# Substitutions at the interface of a minibinder and a phage tail fiber protein

This site on a phage tail fiber protein poses a problem of mixed chemistry. A helix intersperses alanines and larger hydrophobic residues with polar and charged ones, while an adjoining loop offers both nonpolar side chains and backbone groups. A binder must cover the nonpolar surface without stranding polar groups away from water.

Target sequence: MALKLRTVKTYPLDGSTVDFNITFEYLARKFVSVTLSSKDRKELILNQDFRFTTKTQITTTRAWSSSDGYTMIEIRRYTSATDRLVDFSDGSILRAYDLNIAQVQTLHVAEEARDLTADTIGVNNDGNLDARGRRI

Starting binder, 85 residues with three helices: SEEERERRRLFRELREAFEEQQRLIEELIKLFGSEELLEAKKYNQEIIEKIEAMDGLSIEEIKEMIEQFREAIRELREEIAEARQ

Here is the predicted structure of the unmutated complex.
Amino acid sequence: MALKLRTVKTYPLDGSTVDFNITFEYLARKFVSVTLSSKDRKELILNQDFRFTTKTQITTTRAWSSSDGYTMIEIRRYTSATDRLVDFSDGSILRAYDLNIAQVQTLHVAEEARDLTADTIGVNNDGNLDARGRRI
Amino acid sequence: SEEERERRRLFRELREAFEEQQRLIEELIKLFGSEELLEAKKYNQEIIEKIEAMDGLSIEEIKEMIEQFREAIRELREEIAEARQ
């Protein structure tokens, strides 16, 4: 099972399929990125280009194909470490749920860093900071 | 009480697991240098500082969390080892 990416799933685009499964766990919908790819990449916009139809599935608003210029659809987890689901700064009493969420969010960021590096070996070292869609 | 002493021992063990995760995140930062990992380090450090103030966990929940967390640490070590190849 070496090198299976845990935070990314890709599917071929066939011109008719609009439903794509999410194979990884995520803490919030905003941490899921959907991108069409070939030589070029197109980031799809939630509630304009796709929606979540279940917790484990997204549906694009149209079918895409290589005639559109894209051969694959990528569903990837980008967990923001700065958009914390648990805020420790307000002095409230922490609960088990808070600790578990914060720990999982931290682990998700670590997993994504490993997978992103493994996935980007085919991309130039200096060209893709914005491909993650992150702002500081 | 004996229950309270066991609870405190288990919280110390859980905190040690978070401290080990901190060291693994630092190793991942050396390998990948990502800003998200730097923020994850800060987040994990805040957990370490707050962990003994936690309320609402039973002894059984703490034990389960410790087991789950140790498995996550083992996975992170494997990821680090693979990344260094």

All structures are computed, and every gain, loss or retention of binding is a prediction rather than a measurement. Each variant carries substitutions in the binder and is compared with the incumbent, the best design so far, from which it is made.

## The target helix and its adjoining loop

Following F69Y in helix 3, the complex shows improved predicted binding. The phenylalanine rests against target Q103. Tyrosine keeps that contact and adds hydrogen bonds to the side chain and backbone of target N100, suggesting that a hydroxyl suits this polar stretch in this pose. F69Y is carried forward.

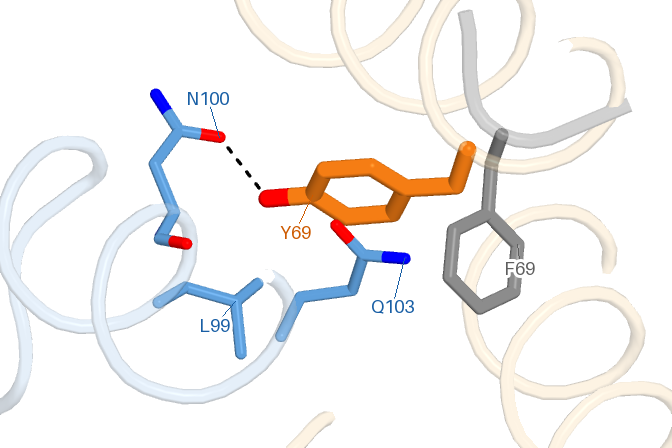
F69Y, with the old side chain in gray, the new one in orange, and target L99, N100 and Q103 in blue. Throughout, dashed lines are the polar contacts of just the one model drawn; the text follows the consensus of the predictions, so the two can differ.

For K50H/E61L, the takeaway is that predicted binding holds steady. Histidine in helix 2 meets target F88 as lysine does, and leucine in helix 3 preserves the glutamate's contact with target A96. The incumbent stays.

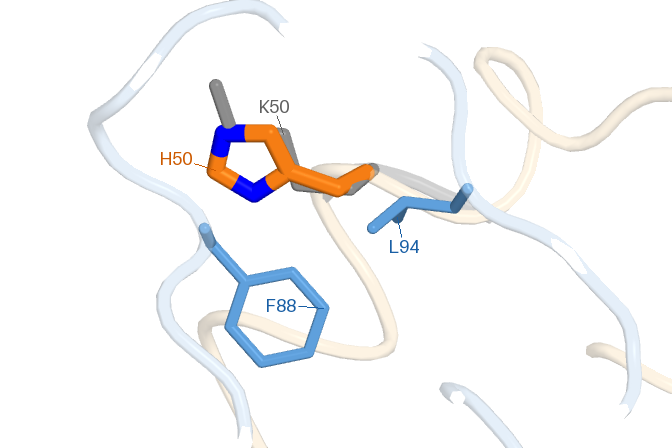
K50H beside target F88 and L94.

The F32M variant is predicted to bind the target far better. This helix 1 position keeps target A113 and T117 as partners and exchanges R114 for L116 and R134. Elsewhere, binder Q21 gains a hydrogen bond to target T106, and binder I80 reaches target R114. A flexible chain may fit here more easily than a rigid ring, letting the neighboring surfaces settle together. F32M is retained.

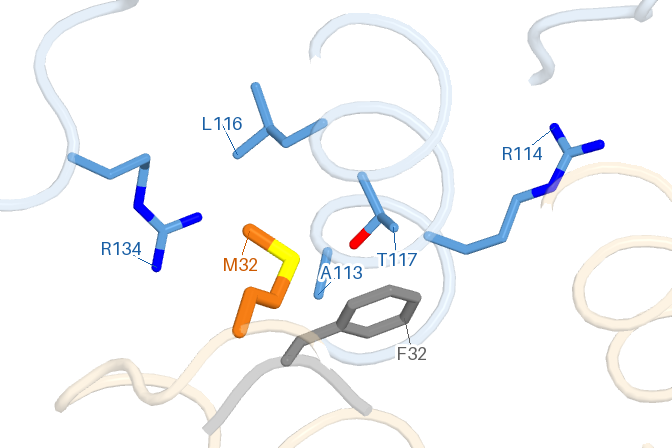
F32M among target A113, R114, L116, T117 and R134.

The Q21M/Y43F variant's engagement with the target is expected to fade. Methionine in helix 1 cannot reproduce the glutamine's hydrogen bonds to target Q103 and T106. Phenylalanine in helix 2 lacks the hydroxyl that bonds to the backbone of target V86. These lost polar links are a plausible cause, although the substitutions are not tested separately. Neither is kept.

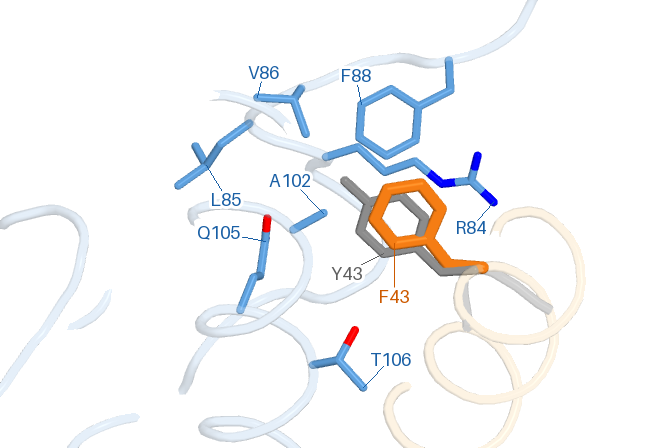
Y43F near target R84, V86, F88, A102, Q105 and T106.

Following Q68S, the modelled complex shows essentially unchanged binding. The helix 3 glutamine only grazes target N100, so little seems to be lost when serine makes no lasting contact. The incumbent keeps Q68.

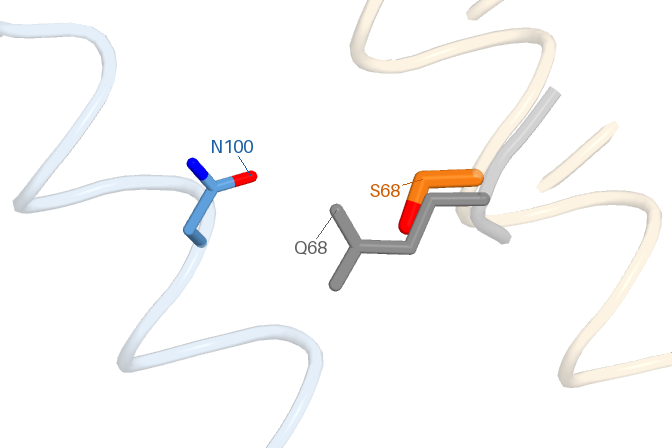
Q68S beside target N100.

## The surface around target R114

The result for L28I is that predicted binding deteriorates. Leucine in helix 1 spans target A110 and R114, whereas isoleucine reaches only A110. Branching nearer the backbone may spoil the fit despite equal size, and new contacts elsewhere apparently do not compensate. L28 stays.

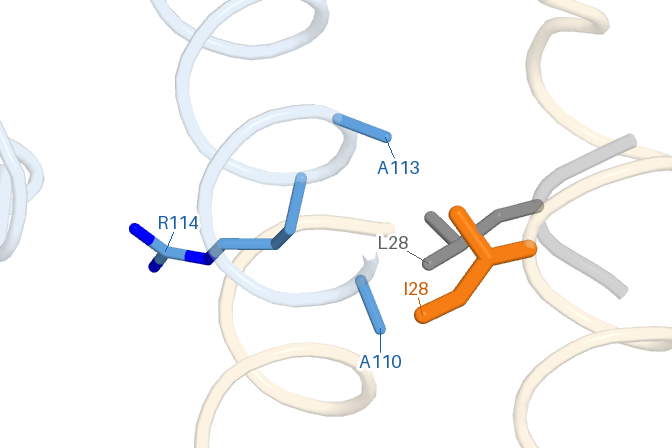
L28I near target A110, A113 and R114.

The I80V variant binds the target far worse in the prediction. Shortening this helix 3 side chain by one carbon removes its contact with target R114. Binder L28 also loses that arginine, and binder E75 loses a salt bridge to target R6. The isoleucine may therefore support a wider arrangement of contacts, and it is retained.

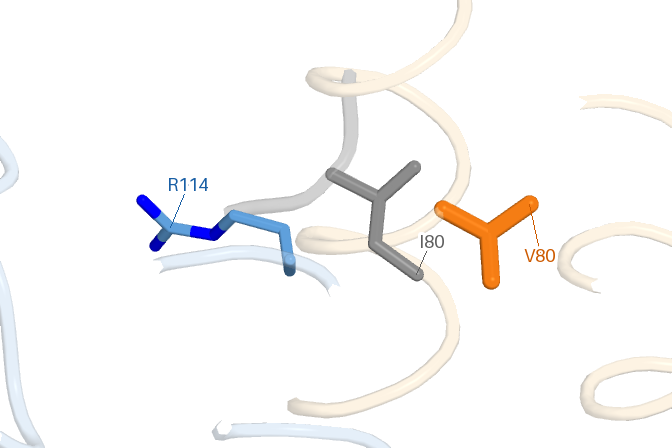
I80V beside target R114.

The A83E variant's engagement is expected to remain steady. Alanine in helix 3 only brushes the target. Glutamate forms a salt bridge with target R114, hydrogen bonds to the backbone of target A118 and touches target L3. The cost of desolvating a charge, or the lost bond between binder Q21 and target T106, may offset these gains. A83E is not adopted.

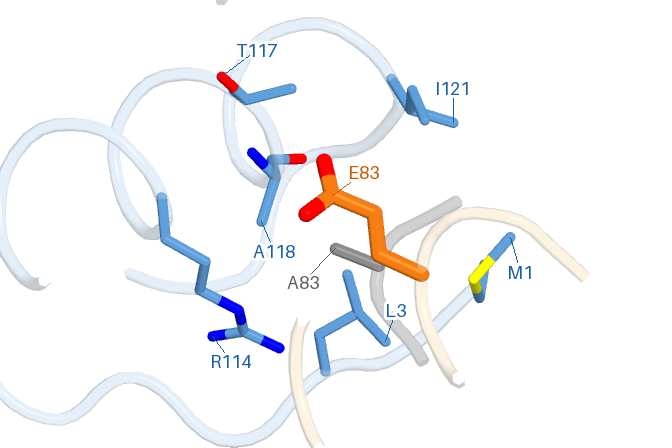
A83E near target L3, R114, A118 and I121.

## Along the target loop

Following M54Q, the complex shows improved computed binding. Methionine, in the loop after binder helix 2, lies against target L94 and L99. Glutamine contacts target I93 and L94 and hydrogen bonds to the L94 backbone, an interaction well suited to an amide. The pose also shifts: binder I25 meets target T106, while binder F18 leaves target L99 and Q103. The benefit may reflect both the bond and the repositioning. M54Q joins the incumbent.

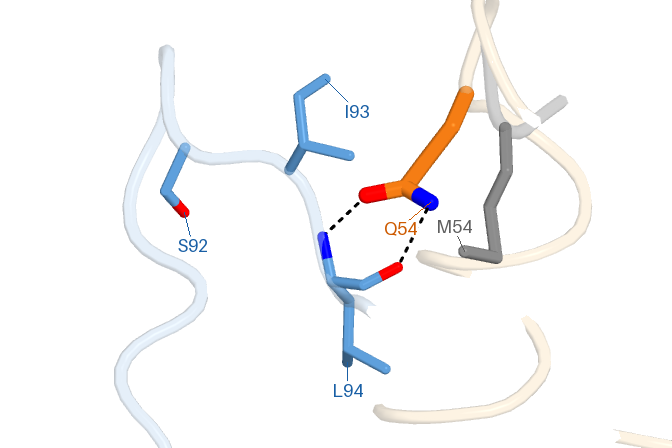
M54Q near target S92, I93 and L94, with the old binder superimposed on the new pose.

For E39F/Q85D, the finding is that modelled binding deteriorates. The helix 2 glutamate touches target T82, and phenylalanine extends this to target A81, R84, Q105 and V109. At the binder's C terminus, aspartate gives up a faint contact with target M1. Binder E36 also loses its hydrogen bond to the target A81 backbone, but the contacts do not clearly explain the decline. Both substitutions are dropped.

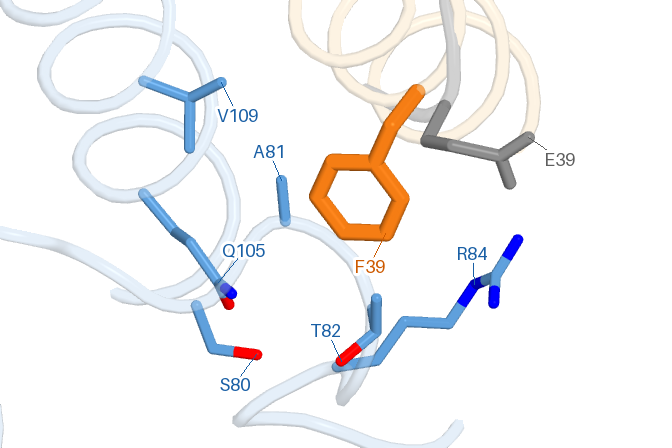
E39F among target A81, T82, R84, Q105 and V109.

The M32L/A40M variant is predicted to bind the target better. Leucine preserves the contacts of binder position 32 with target A113 and R114. In helix 2, alanine touches only target T106, whereas methionine also reaches target A81, Q105 and V109, plausibly filling space between the target's loop and helix. This comparison alone cannot apportion the gain. Both substitutions are carried forward.

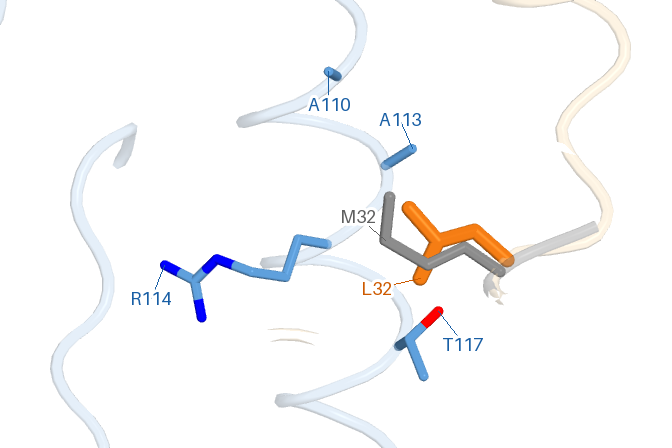
M32L near target A110, A113, R114 and T117.

The A17L/K50H variant's computed engagement remains steady. Neither residue at position 17 in helix 1 makes a lasting target contact. Histidine reproduces the lysine's contacts with target F88 and L94 and its hydrogen bond to the target S92 backbone. The incumbent is unchanged.

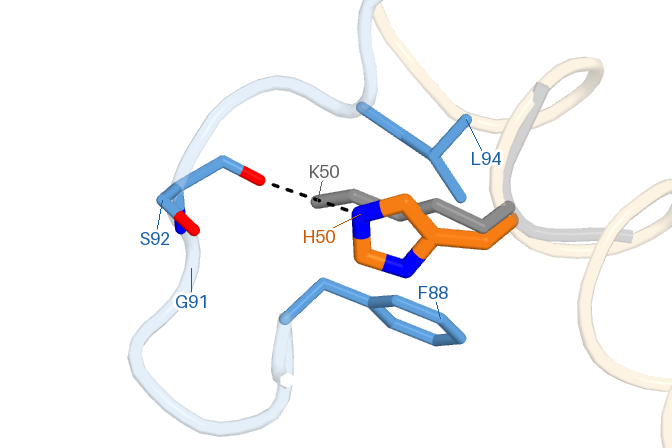
K50H near target F88, G91, S92 and L94.

## The two ends of the target helix

Following E64S/Y69R in helix 3, the complex shows impaired predicted binding. Serine retains little of the glutamate's contact with target A96, and arginine trades the ring's contact with target L99 for a hydrogen bond to target Q103. Binder Q21 loses its own bond to that glutamine. Reduced packing or competition for a polar partner could be responsible, and neither substitution can be singled out. The pair is discarded.

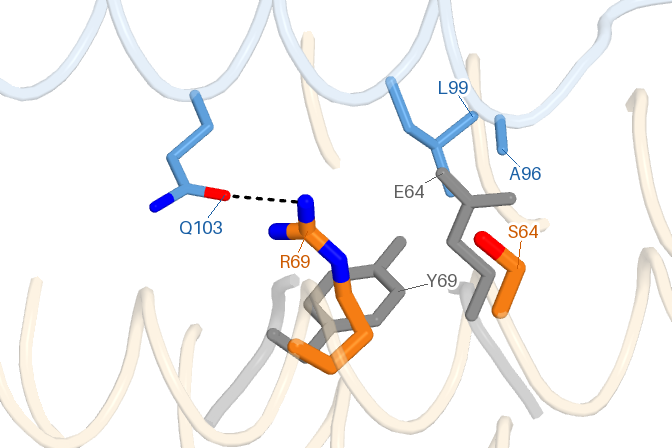
E64S/Y69R near target A96, L99 and Q103.

The takeaway for the reversion Y69F is that predicted binding holds steady. Either ring rests on target L99. The tyrosine no longer bonds to target N100 in the incumbent, which may explain why its earlier advantage has disappeared. Y69 stays.

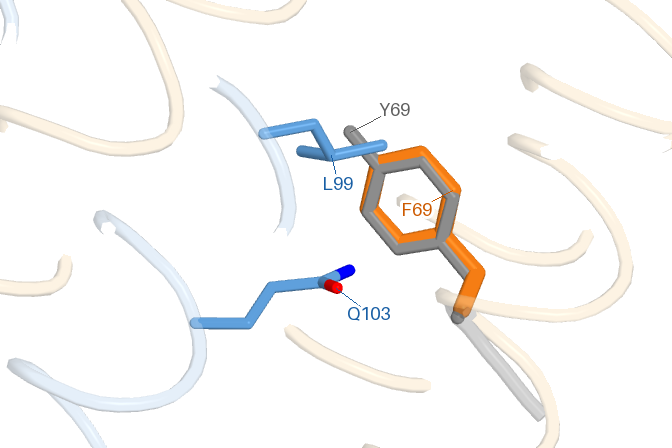
Y69F beside target L99 and Q103.

The M65F/E78I variant is modelled to bind the target about as well. In helix 3, phenylalanine covers the same target residues as methionine (L94, R95, A96 and L99), while position 78 has no persistent contact in either form. Neither substitution is adopted.

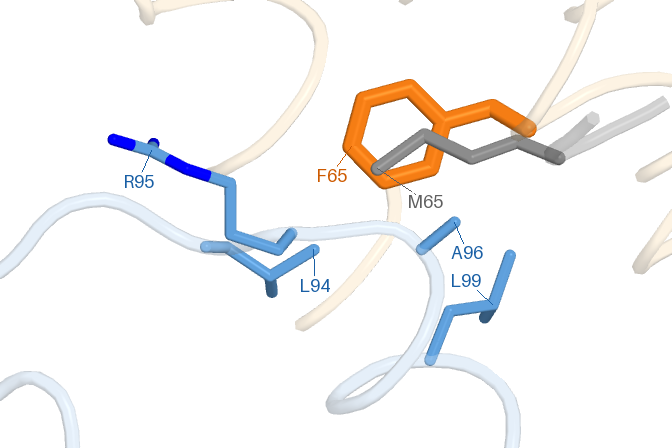
M65F among target L94, R95, A96 and L99.

The E61D variant's predicted engagement stays level. The shorter aspartate loses a salt bridge to target R95 and a hydrogen bond to the target A96 backbone. These interactions may contribute little overall, perhaps because water competes for them. The incumbent keeps E61.

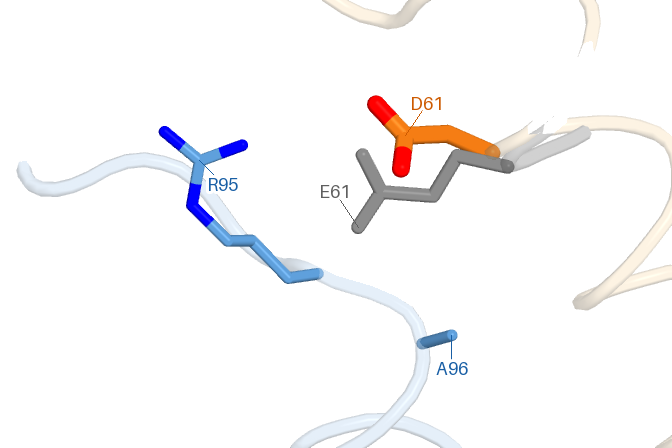
E61D beside target R95 and A96.

Following the reversion L32M, the complex shows essentially unchanged predicted binding. Both side chains contact target A113 and R114. Their equivalence with binder M40 in place points to A40M as the source of the earlier joint gain. L32 stays.

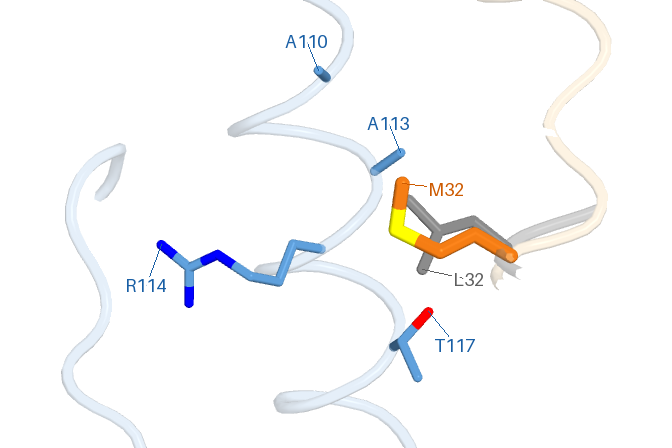
L32M near target A110, A113, R114 and T117.

## The whole interface

The best design carries F32L/A40M/M54Q/F69Y and is predicted to bind far better than the start, with a confidently modelled interface.

Final sequence: SEEERERRRLFRELREAFEEQQRLIEELIKLLGSEELLEMKKYNQEIIEKIEAQDGLSIEEIKEMIEQYREAIRELREEIAEARQ

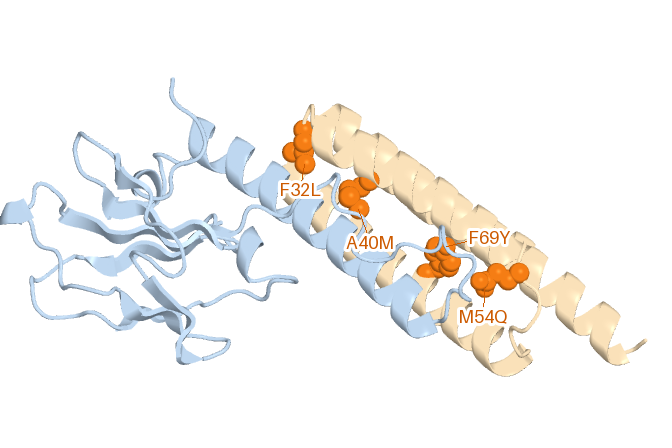
The final complex, with the target in pale blue, the binder in pale orange, and side chains that differ from the start as orange spheres.

The predictions favor well-fitted aliphatic side chains along the target helix: methionine or leucine at binder position 32 against target A113, and methionine at 40 against target Q105, T106 and V109. Near target R114, they favor keeping binder L28 and especially I80, where even conservative replacements fare worse.

They also favor a few well-placed polar groups. Binder Q54 bonds to the backbone of target L94, and binder Q21 and Y43, tested only together, bond to target Q103 and the V86 backbone, respectively. Against target L99, the final pose accepts methionine or phenylalanine at binder position 65 and tyrosine or phenylalanine at 69.

The predictions disfavor phenylalanine at 32 and the pairs Q21M/Y43F, E39F/Q85D and E64S/Y69R. They are largely indifferent to adding a salt bridge at binder position 83 or losing one at 61, so extra contacts alone are a poor guide to improvement at this site.